Substitutions in a nanobody designed against an HTH lysR-type domain-containing protein

The target was an HTH lysR-type domain-containing protein from Pedobacter quisquiliarum.

Target sequence: MPPIKSITLNIHQLEHIIALDRFKNLSKAAEYCYVAEATLNTTIKKLEVQLGIVLFTRVQKHVYTTDAGAEIIVEAKKIVEQSEVLVATAKKIKSNLTAQAKVLADQTLV

Starting nanobody sequence: QVQLVETGGGLVQPGGSLRLSCTASGFTGPIHSMTWYRQAPGKQRELVAVIYGFSDRTNYTDSVRGRFTISRDNTKNMVYLQMNSLKPEDTAVYYCNVSPDDSWGQGTQVTVSS

Structure prediction before any mutation:
Amino acid sequence: MPPIKSITLNIHQLEHIIALDRFKNLSKAAEYCYVAEATLNTTIKKLEVQLGIVLFTRVQKHVYTTDAGAEIIVEAKKIVEQSEVLVATAKKIKSNLTAQAKVLADQTLV
Amino acid sequence: QVQLVETGGGLVQPGGSLRLSCTASGFTGPIHSMTWYRQAPGKQRELVAVIYGFSDRTNYTDSVRGRFTISRDNTKNMVYLQMNSLKPEDTAVYYCNVSPDDSWGQGTQVTVSS
């Protein structure tokens, strides 16, 4: 069993498996993710090694999501959604800091 | 440069329906979410609906839940907002926005007159 501290996940790996599950086609998934097909395939294979789980198989040029892959992808979707919440939170905080800076600048002009 | 074009606004009677469209182009990376906002005169821009780029999950502000439906067409980079049972308080300029980009279009006016 690989040590947990050696498993490094990034959002792009999760986006790639979600896209491949949606399109069932490496070319279309790669296009959707704005990467080369080879990059998509490498990213997914690296993730499968890191998790120790086969997420996809190919039969006669068709891509199929395994049962285990489907379970992992449910969790991947939650993670990617939360990354957007984090970005939205940062935008809100930046807006508040800009408003505070304007108030302080107006006070120093008096 | 990301370009956003909203269409489909107009004048409608209370209880009526409109369908807004947003065309998005000029991306250099995947779209993580597409969001409809609205801004009524004298008010701040508020979130109306969001659809996520990878999960297709949706969420809505409470005042429109059950009446509005956000959807998208990934093959055309288009996002739609189907607005049913429109009320005068839905009157606003409606904007689409995409994440992670921070660009805004000109918006489309929706007017619900009693």
């Amino acid at each position: 069993m690989p040590p947990i501290k050696s498993i490094t996940l990034n959002i792009h790996q999760l986006e790639h498996i979600i896209a491949l599950d949606r399109f069932k086609n490496l070319s279309k998934a790669a296009e959707y993710c704005y990467v080369a097909e080879a990059t998509l395939n490498t990213t997914i294979k690296k993730l499968e090694v890191q998790l120790g789980i086969v997420l996809f198989t190919r039969v006669q040029k068709h891509v199929y999501t395994t049962d285990a892959g489907a379970e992992i992808i449910v969790e991947a979707k939650k993670i990617v959604e939360q990354s957007e919440v984090l970005v939205a939170t940062a935008k809100k905080i930046k807006s508040n800091l800009t408003a505070q800076a304007k108030v302080l600048a107006d006070q120093t002009l008096v | 440069q990301v370009q956003l074009v909203e269409t489909g606004g107009g004048l409608v009677q209370p209880g009526g329906s409109l369908r807004l469209s947003c065309t998005a182009s000029g991306f250099t990376g995947p779209i993580h979410s597409m969001t409809w906002y609205r801004q009524a005169p004298g008010k701040q821009r508020e979130l109306v609906a969001v659809i996520y780029g990878f999960s297709d999950r949706t969420n809505y502000t409470d005042s429109v839940r059950g009446r509005f439906t956000i959807s998208r067409d990934n093959t055309k980079n288009m996002v739609y907002l189907q607005m049913n049972s429109l009320k005068p308080e839905d009157t606003a300029v409606y904007y689409c926005n995409v994440s992670p980009d921070d660009s805004w279009g000109q918006g489309t006016q929706v007017t619900v007159s009693s």

All structures and binding effects described here were inferred by computation, and none was measured.

(1) S33G+S55N was predicted to destabilize the complex strongly relative to the starting design, which remained the incumbent. In the binder, Ser33 of CDR1 had hydrogen-bonded to target Glu84, and Ser55 of CDR2 had rested against target Lys77 and Glu81. The mutant could not be placed reliably, so its contacts were unknown. Glycine has no hydroxyl to offer Glu84, a plausible cost that could not be separated from that of the larger asparagine.

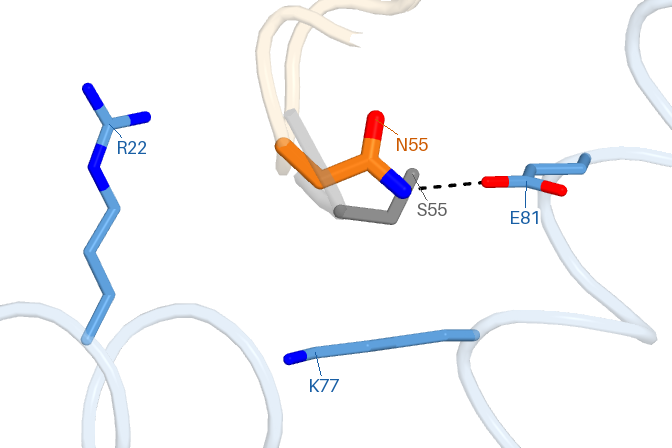
The S55N site is shown with the old side chain in gray, the new one in orange, and target Arg22, Lys77 and Glu81 in blue. These views use one predicted model apiece and draw its polar contacts as dashes; the text follows the consensus of the predictions, so the two can differ.

(2) For G29F+S55R, the predicted effect was strongly negative. Binder Gly29 in CDR1 had only grazed target Tyr34, whereas binder Ser55 had lain against the helical surface at target Lys77 and Glu81. No dependable model of the complex emerged. Either bulky replacement may have crowded the interface, and arginine may also have been repelled by Lys77.

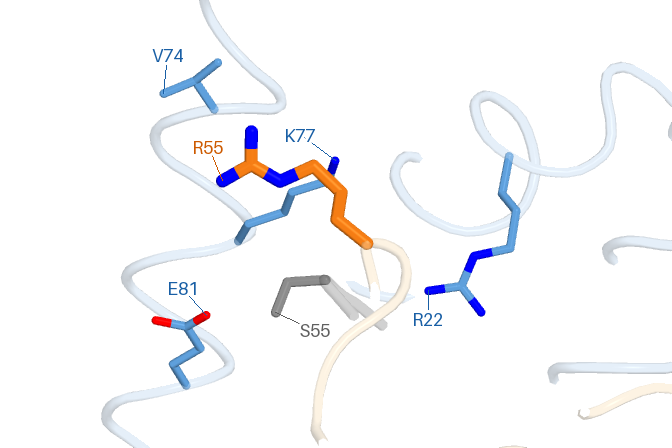
S55R is shown near target Arg22, Val74, Lys77 and Glu81, with the mutant superimposed on the incumbent's pose.

(3) F27Y+F54K had a large negative predicted effect. Binder Phe27 in CDR1 had made marginal contact with target Tyr34, but Phe54 in CDR2 had nestled among target Glu15, Ile18, Tyr32 and Val80, its backbone hydrogen-bonded to target Arg22. The mutant's binding mode was uncertain. A flexible, charged lysine was probably a poor substitute for a ring in this partly hydrophobic site, despite the nearby glutamate.

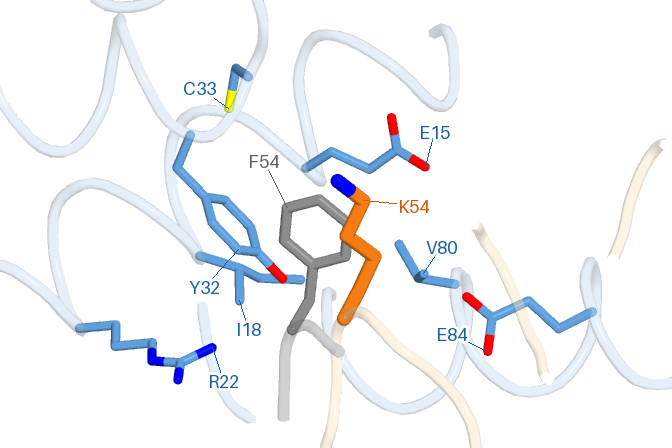
F54K is shown with target residues including Glu15, Ile18, Tyr32 and Val80.

(4) F54L+S55G was predicted to destabilize the complex. Leucine kept binder position 54 hydrophobic but lacked the flat ring that had met target Ile18, Tyr32 and Val80, while glycine removed the side chain facing target Lys77 and Glu81. Poorer packing by CDR2 was a possible cause, although the modelled arrangement was too uncertain to confirm it.

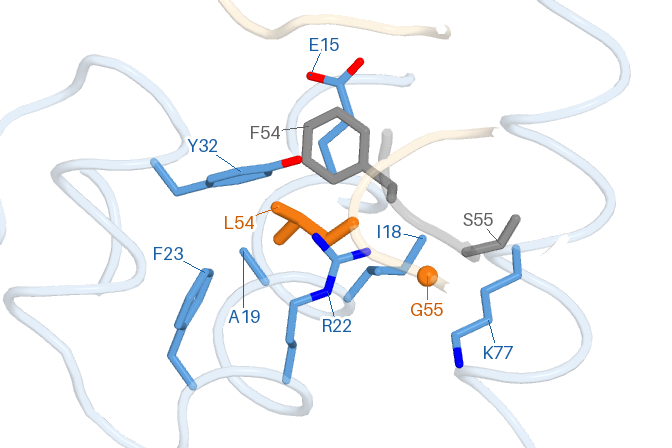
F54L+S55G is overlaid on the incumbent's pose, with target residues including Glu15, Ile18, Tyr32 and Lys77.

(5) The predicted effect of T28W+Y52R was negative. Binder Thr28 in CDR1 had only brushed target Tyr34, while Tyr52 in CDR2 had lain across target Glu81 and Glu84. Arginine might seem a natural partner for these acids, but no reliable placement of the mutant was obtained. The ring's shape may have mattered more than charge, or the added tryptophan may have interfered.

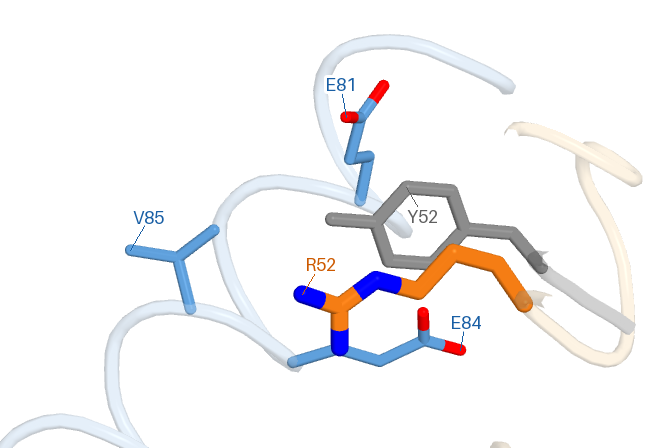
Y52R is shown beside target Glu81, Glu84 and Val85.

(6) With S33G+G53S, destabilization of the complex was predicted. Binder position 33 lost its hydrogen bond and packing with target Glu84, whereas Ser53 in CDR2 preserved glycine's backbone hydrogen bonds to target Arg22 and Tyr32. Nearby, binder Phe54 traded target Val80 for Cys33, and binder Ser55 lost contact with target Lys77. The missing Glu84 bond offered the simplest explanation, though the altered CDR2 packing may have contributed.

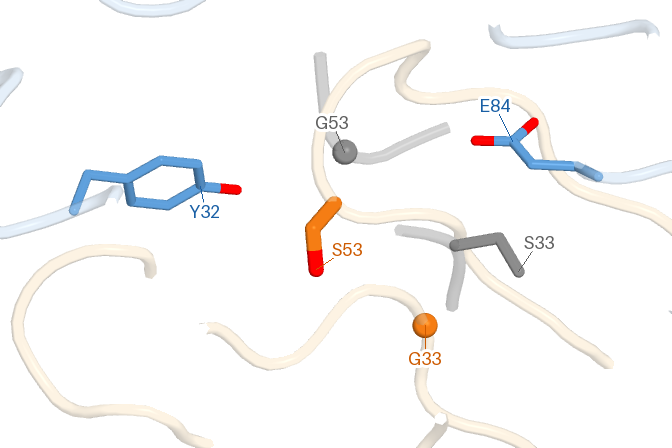
S33G+G53S is shown with target Tyr32 and Glu84.

(7) H32R+F54Y was predicted to stabilize the complex, and this mutant became the incumbent. Binder His32 in CDR1 had hydrogen-bonded to target Glu15; arginine formed a salt bridge there and also packed against target Ile11, Val80 and Glu84. Binder Tyr54 added a hydrogen bond to Glu15 and retained packing with target Glu15, Ile18 and Val80, but no longer engaged target Tyr32 or Arg22. As the nanobody shifted, its Gly53 lost both backbone bonds, and its CDR3 residue Asp102 gained a salt bridge to target Lys91. Both new side chains appeared suited to a carboxylate bordered by hydrophobic residues, although their individual contributions were unresolved.

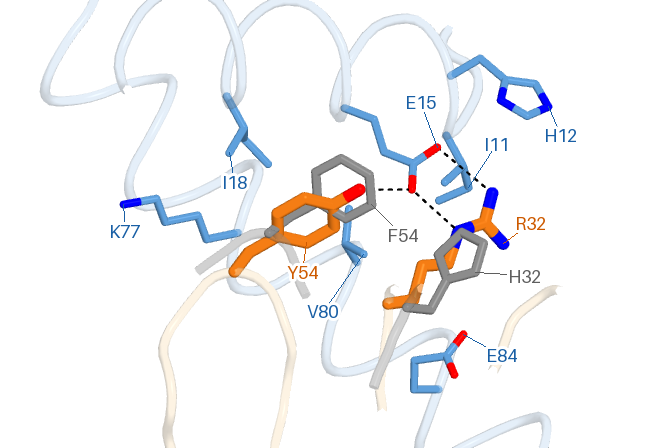
H32R+F54Y is shown with target residues including Ile11, Glu15, Ile18, Val80 and Glu84.

(8) Y54F+D102Y had a strongly negative predicted effect against the new incumbent. Binder Phe54 still contacted target Glu15, Ile18 and Val80 but could not hydrogen-bond to Glu15. Binder Tyr102 replaced the salt bridge to target Lys91 with packing against Lys91 and Val87, and framework Arg72 of the binder came near the similarly charged target Arg22. Packing apparently did not compensate for the lost polar interactions.

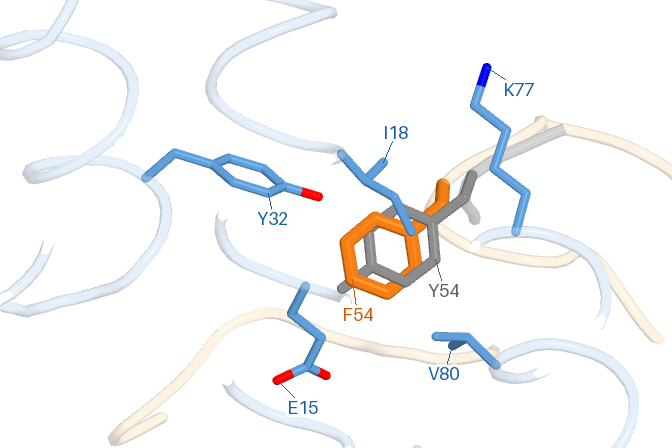
Y54F is shown with target Glu15, Ile18, Tyr32, Lys77 and Val80.

(9) For G53F+S55T, the predicted effect was positive, and both substitutions were carried forward with H32R+F54Y in a new incumbent. In the preceding incumbent, Ser55 had scarcely reached target Glu81; threonine hydrogen-bonded to it and packed against both it and target Lys77. Binder Tyr52 gained contact with target Val85, and Tyr54 with Lys77, although binder Asn97 lost a hydrogen bond to target Lys91. Threonine's extra methyl group may have improved the fit while preserving a hydroxyl. Neither glycine nor phenylalanine at binder position 53 made a persistent target contact, leaving any role for G53F unexplained.

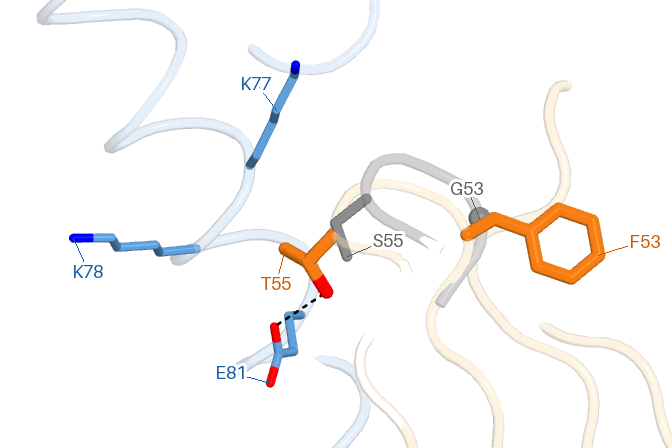
G53F+S55T is shown with target Lys77, Lys78 and Glu81.

(10) S33H+Y52R was predicted to destabilize the complex severely. It removed both the binder serine bonded to target Glu84 and the ring covering target Glu81, Glu84 and Val85, and the mutant had no well-defined bound position. As in mutant 5, arginine may have been a poor replacement for that ring, but histidine could also have been too large beside Glu84.

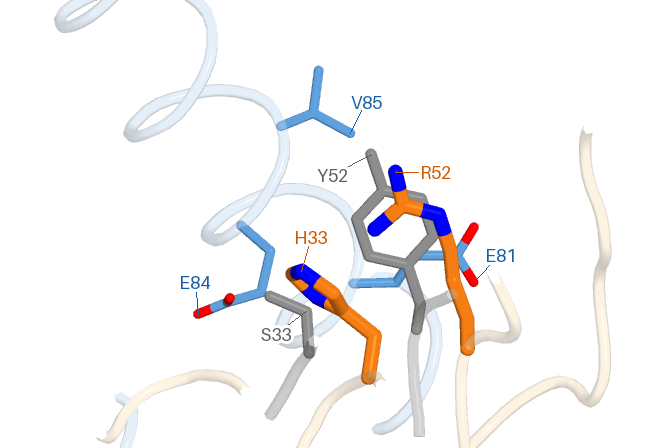
S33H+Y52R is shown with target Glu81, Glu84 and Val85.

(11) P30R+Y54F gave a strongly negative predicted effect. Binder Pro30 in CDR1 had rested on target Tyr32 and Cys33; arginine instead contacted target Tyr34 and formed a salt bridge with Glu15. In the shifted complex, binder Phe54 lacked the Glu15 hydrogen bond and moved from target Ile18, Lys77 and Val80 toward Tyr32 and Cys33. Binder Arg32 also lost target Ile11 and Val80. The new ion pair seemingly could not offset these losses.

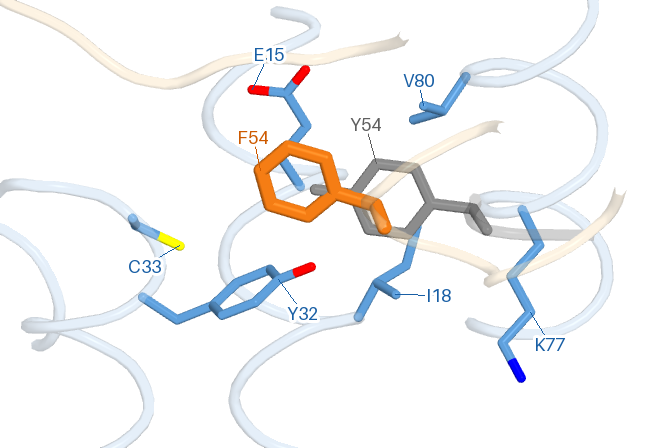
Y54F is shown with target Glu15, Ile18, Tyr32, Cys33, Lys77 and Val80.

(12) The predicted effect of R32K+Y54F was negative. Binder Lys32 kept the salt bridge to target Glu15 but lacked arginine's contacts with target Ile11 and Val80. Binder Phe54 lost the Glu15 hydrogen bond and exchanged target Lys77 and Val80 for Tyr32 and Cys33. The repositioned nanobody gained a salt bridge from its Asp56 to target Arg22. Conserving charge and aromaticity thus appeared insufficient to preserve the incumbent's fit.

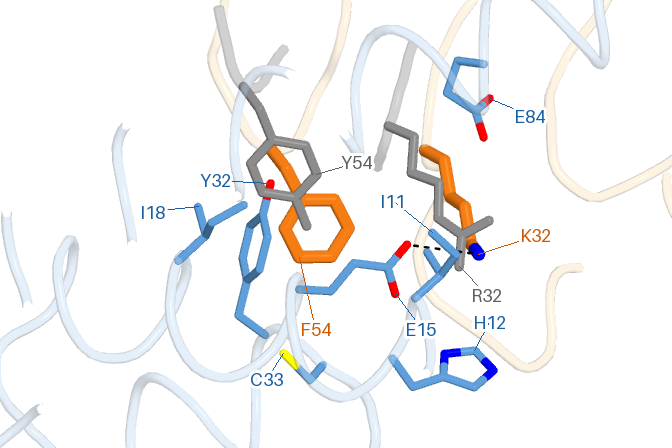
R32K+Y54F is shown with target residues including Ile11, Glu15, Tyr32 and Glu84.

(13) With S33K+Y54F, strong destabilization was predicted. Binder Lys33 replaced serine's hydrogen bond to target Glu84 with a salt bridge, but the nanobody shifted and its Arg32 lost packing against target Ile11 and Glu15. Binder Phe54, unable to hydrogen-bond to Glu15, again moved toward target Tyr32 and Cys33. This recurring movement suggested that the tyrosine hydroxyl helped to position the ring.

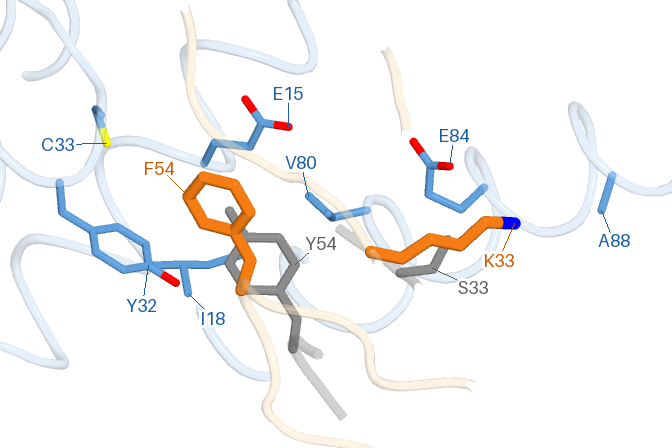
S33K+Y54F is shown with target residues including Glu15, Tyr32, Cys33 and Glu84.

(14) Y54H+T55N was predicted to destabilize the complex greatly. Binder His54 and Asn55 retained the hydrogen bonds to target Glu15 and Glu81, respectively. However, both positions lost packing against target Lys77, Asn55 no longer packed against Glu81, and binder Arg72 approached the like charge of target Arg22. Hydrogen bonding alone seemed inadequate without the nonpolar surface of tyrosine or threonine.

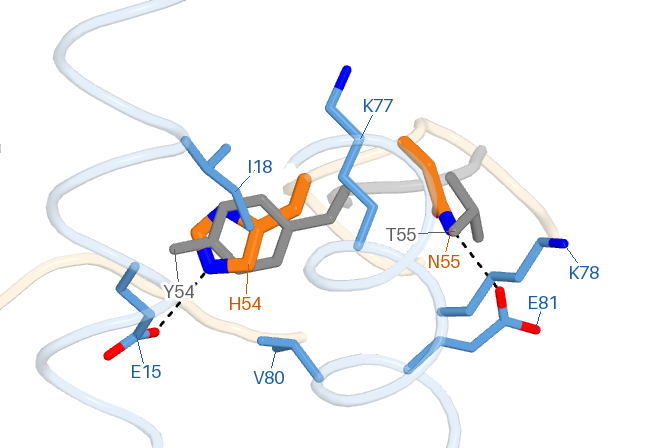
Y54H+T55N is shown with target residues including Glu15, Ile18, Lys77 and Glu81.

(15) S33A+R57L had a negative predicted effect. Binder Ala33 lost the hydrogen bond to target Glu84 and made only slight contact with it. In CDR2, binder Arg57 had packed against target Glu81 and formed a salt bridge with it, whereas leucine merely grazed it. Each glutamate therefore lost a polar partner, and either loss could have been responsible.

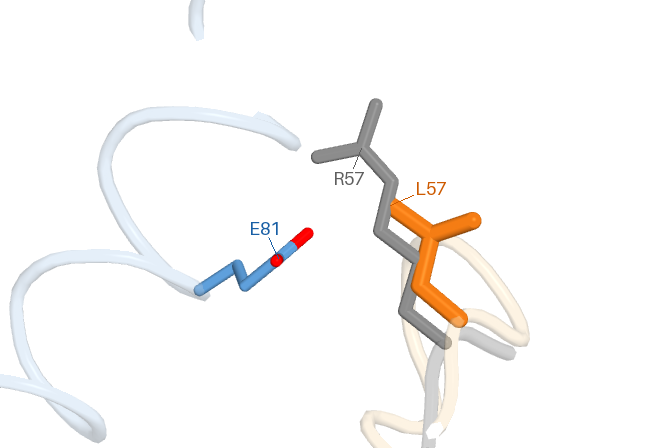
R57L is shown beside target Glu81.

(16) For G29S+R57S, the predicted effect was approximately neutral, and the incumbent was retained. Binder position 29 remained peripheral, with serine just brushing target Tyr34. Binder Ser57 hydrogen-bonded to target Glu81 in place of arginine's salt bridge and packing. A neutral polar side chain thus appeared sufficient at position 57, at least alongside G29S.

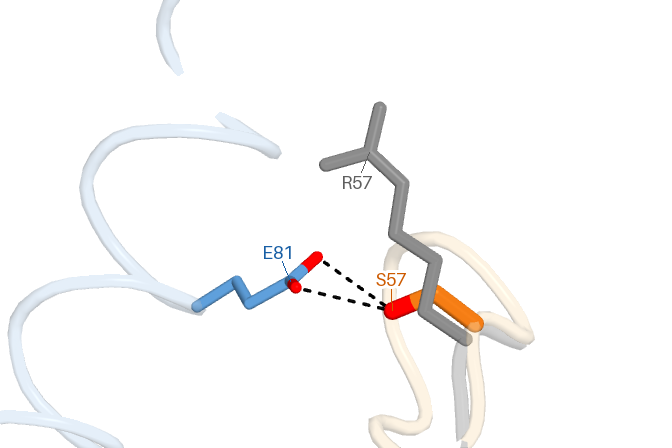
R57S is shown beside target Glu81.

The best design overall was mutant 9, which carried H32R+G53F+F54Y+S55T and was predicted to form a far more stable complex than the starting nanobody.

Final nanobody sequence: QVQLVETGGGLVQPGGSLRLSCTASGFTGPIRSMTWYRQAPGKQRELVAVIYFYTDRTNYTDSVRGRFTISRDNTKNMVYLQMNSLKPEDTAVYYCNVSPDDSWGQGTQVTVSS

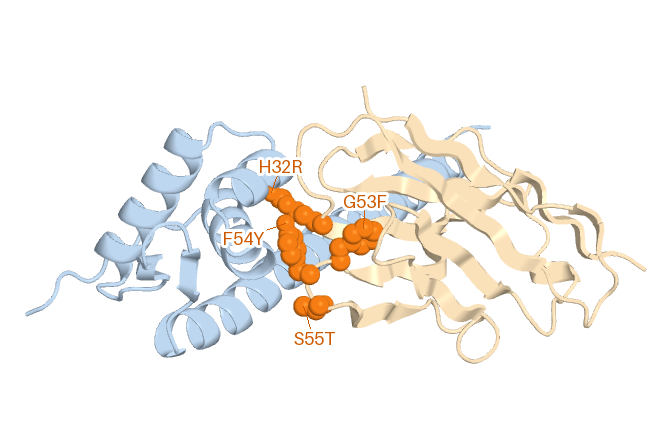
The whole final complex is shown with the target in pale blue, the binder in pale orange, and side chains that differ from the start as orange spheres.

Taken together, the predictions favored a binder that paired polar groups with the helical target residues Glu15, Glu81 and Glu84 while covering the neighboring hydrophobic surface. Because substitutions were made in pairs, the preferences at single positions remained inferences. Around target Glu15, the favored binder residues were Arg32, a long cation that also reached target Ile11 and Val80, and Tyr54, a hydroxyl-bearing ring that lay against target Ile18, Lys77 and Val80. Small hydroxyl-bearing side chains were favored at binder positions 33 and 55, serine facing Glu84 and threonine facing Glu81, with the aromatic binder Tyr52 spanning both acids. Supporting contacts came from a polar binder residue at 57 to Glu81, from binder Ser99 to Glu84, and from the acidic binder Asp102 to target Lys91.

The predictions disfavored mutants that replaced binder Tyr54, Tyr52 or Ser33, or that put glycine, asparagine or arginine at binder position 55. They also weighed against gaining a salt bridge at the expense of the existing packing and hydrogen bonding around target Glu15.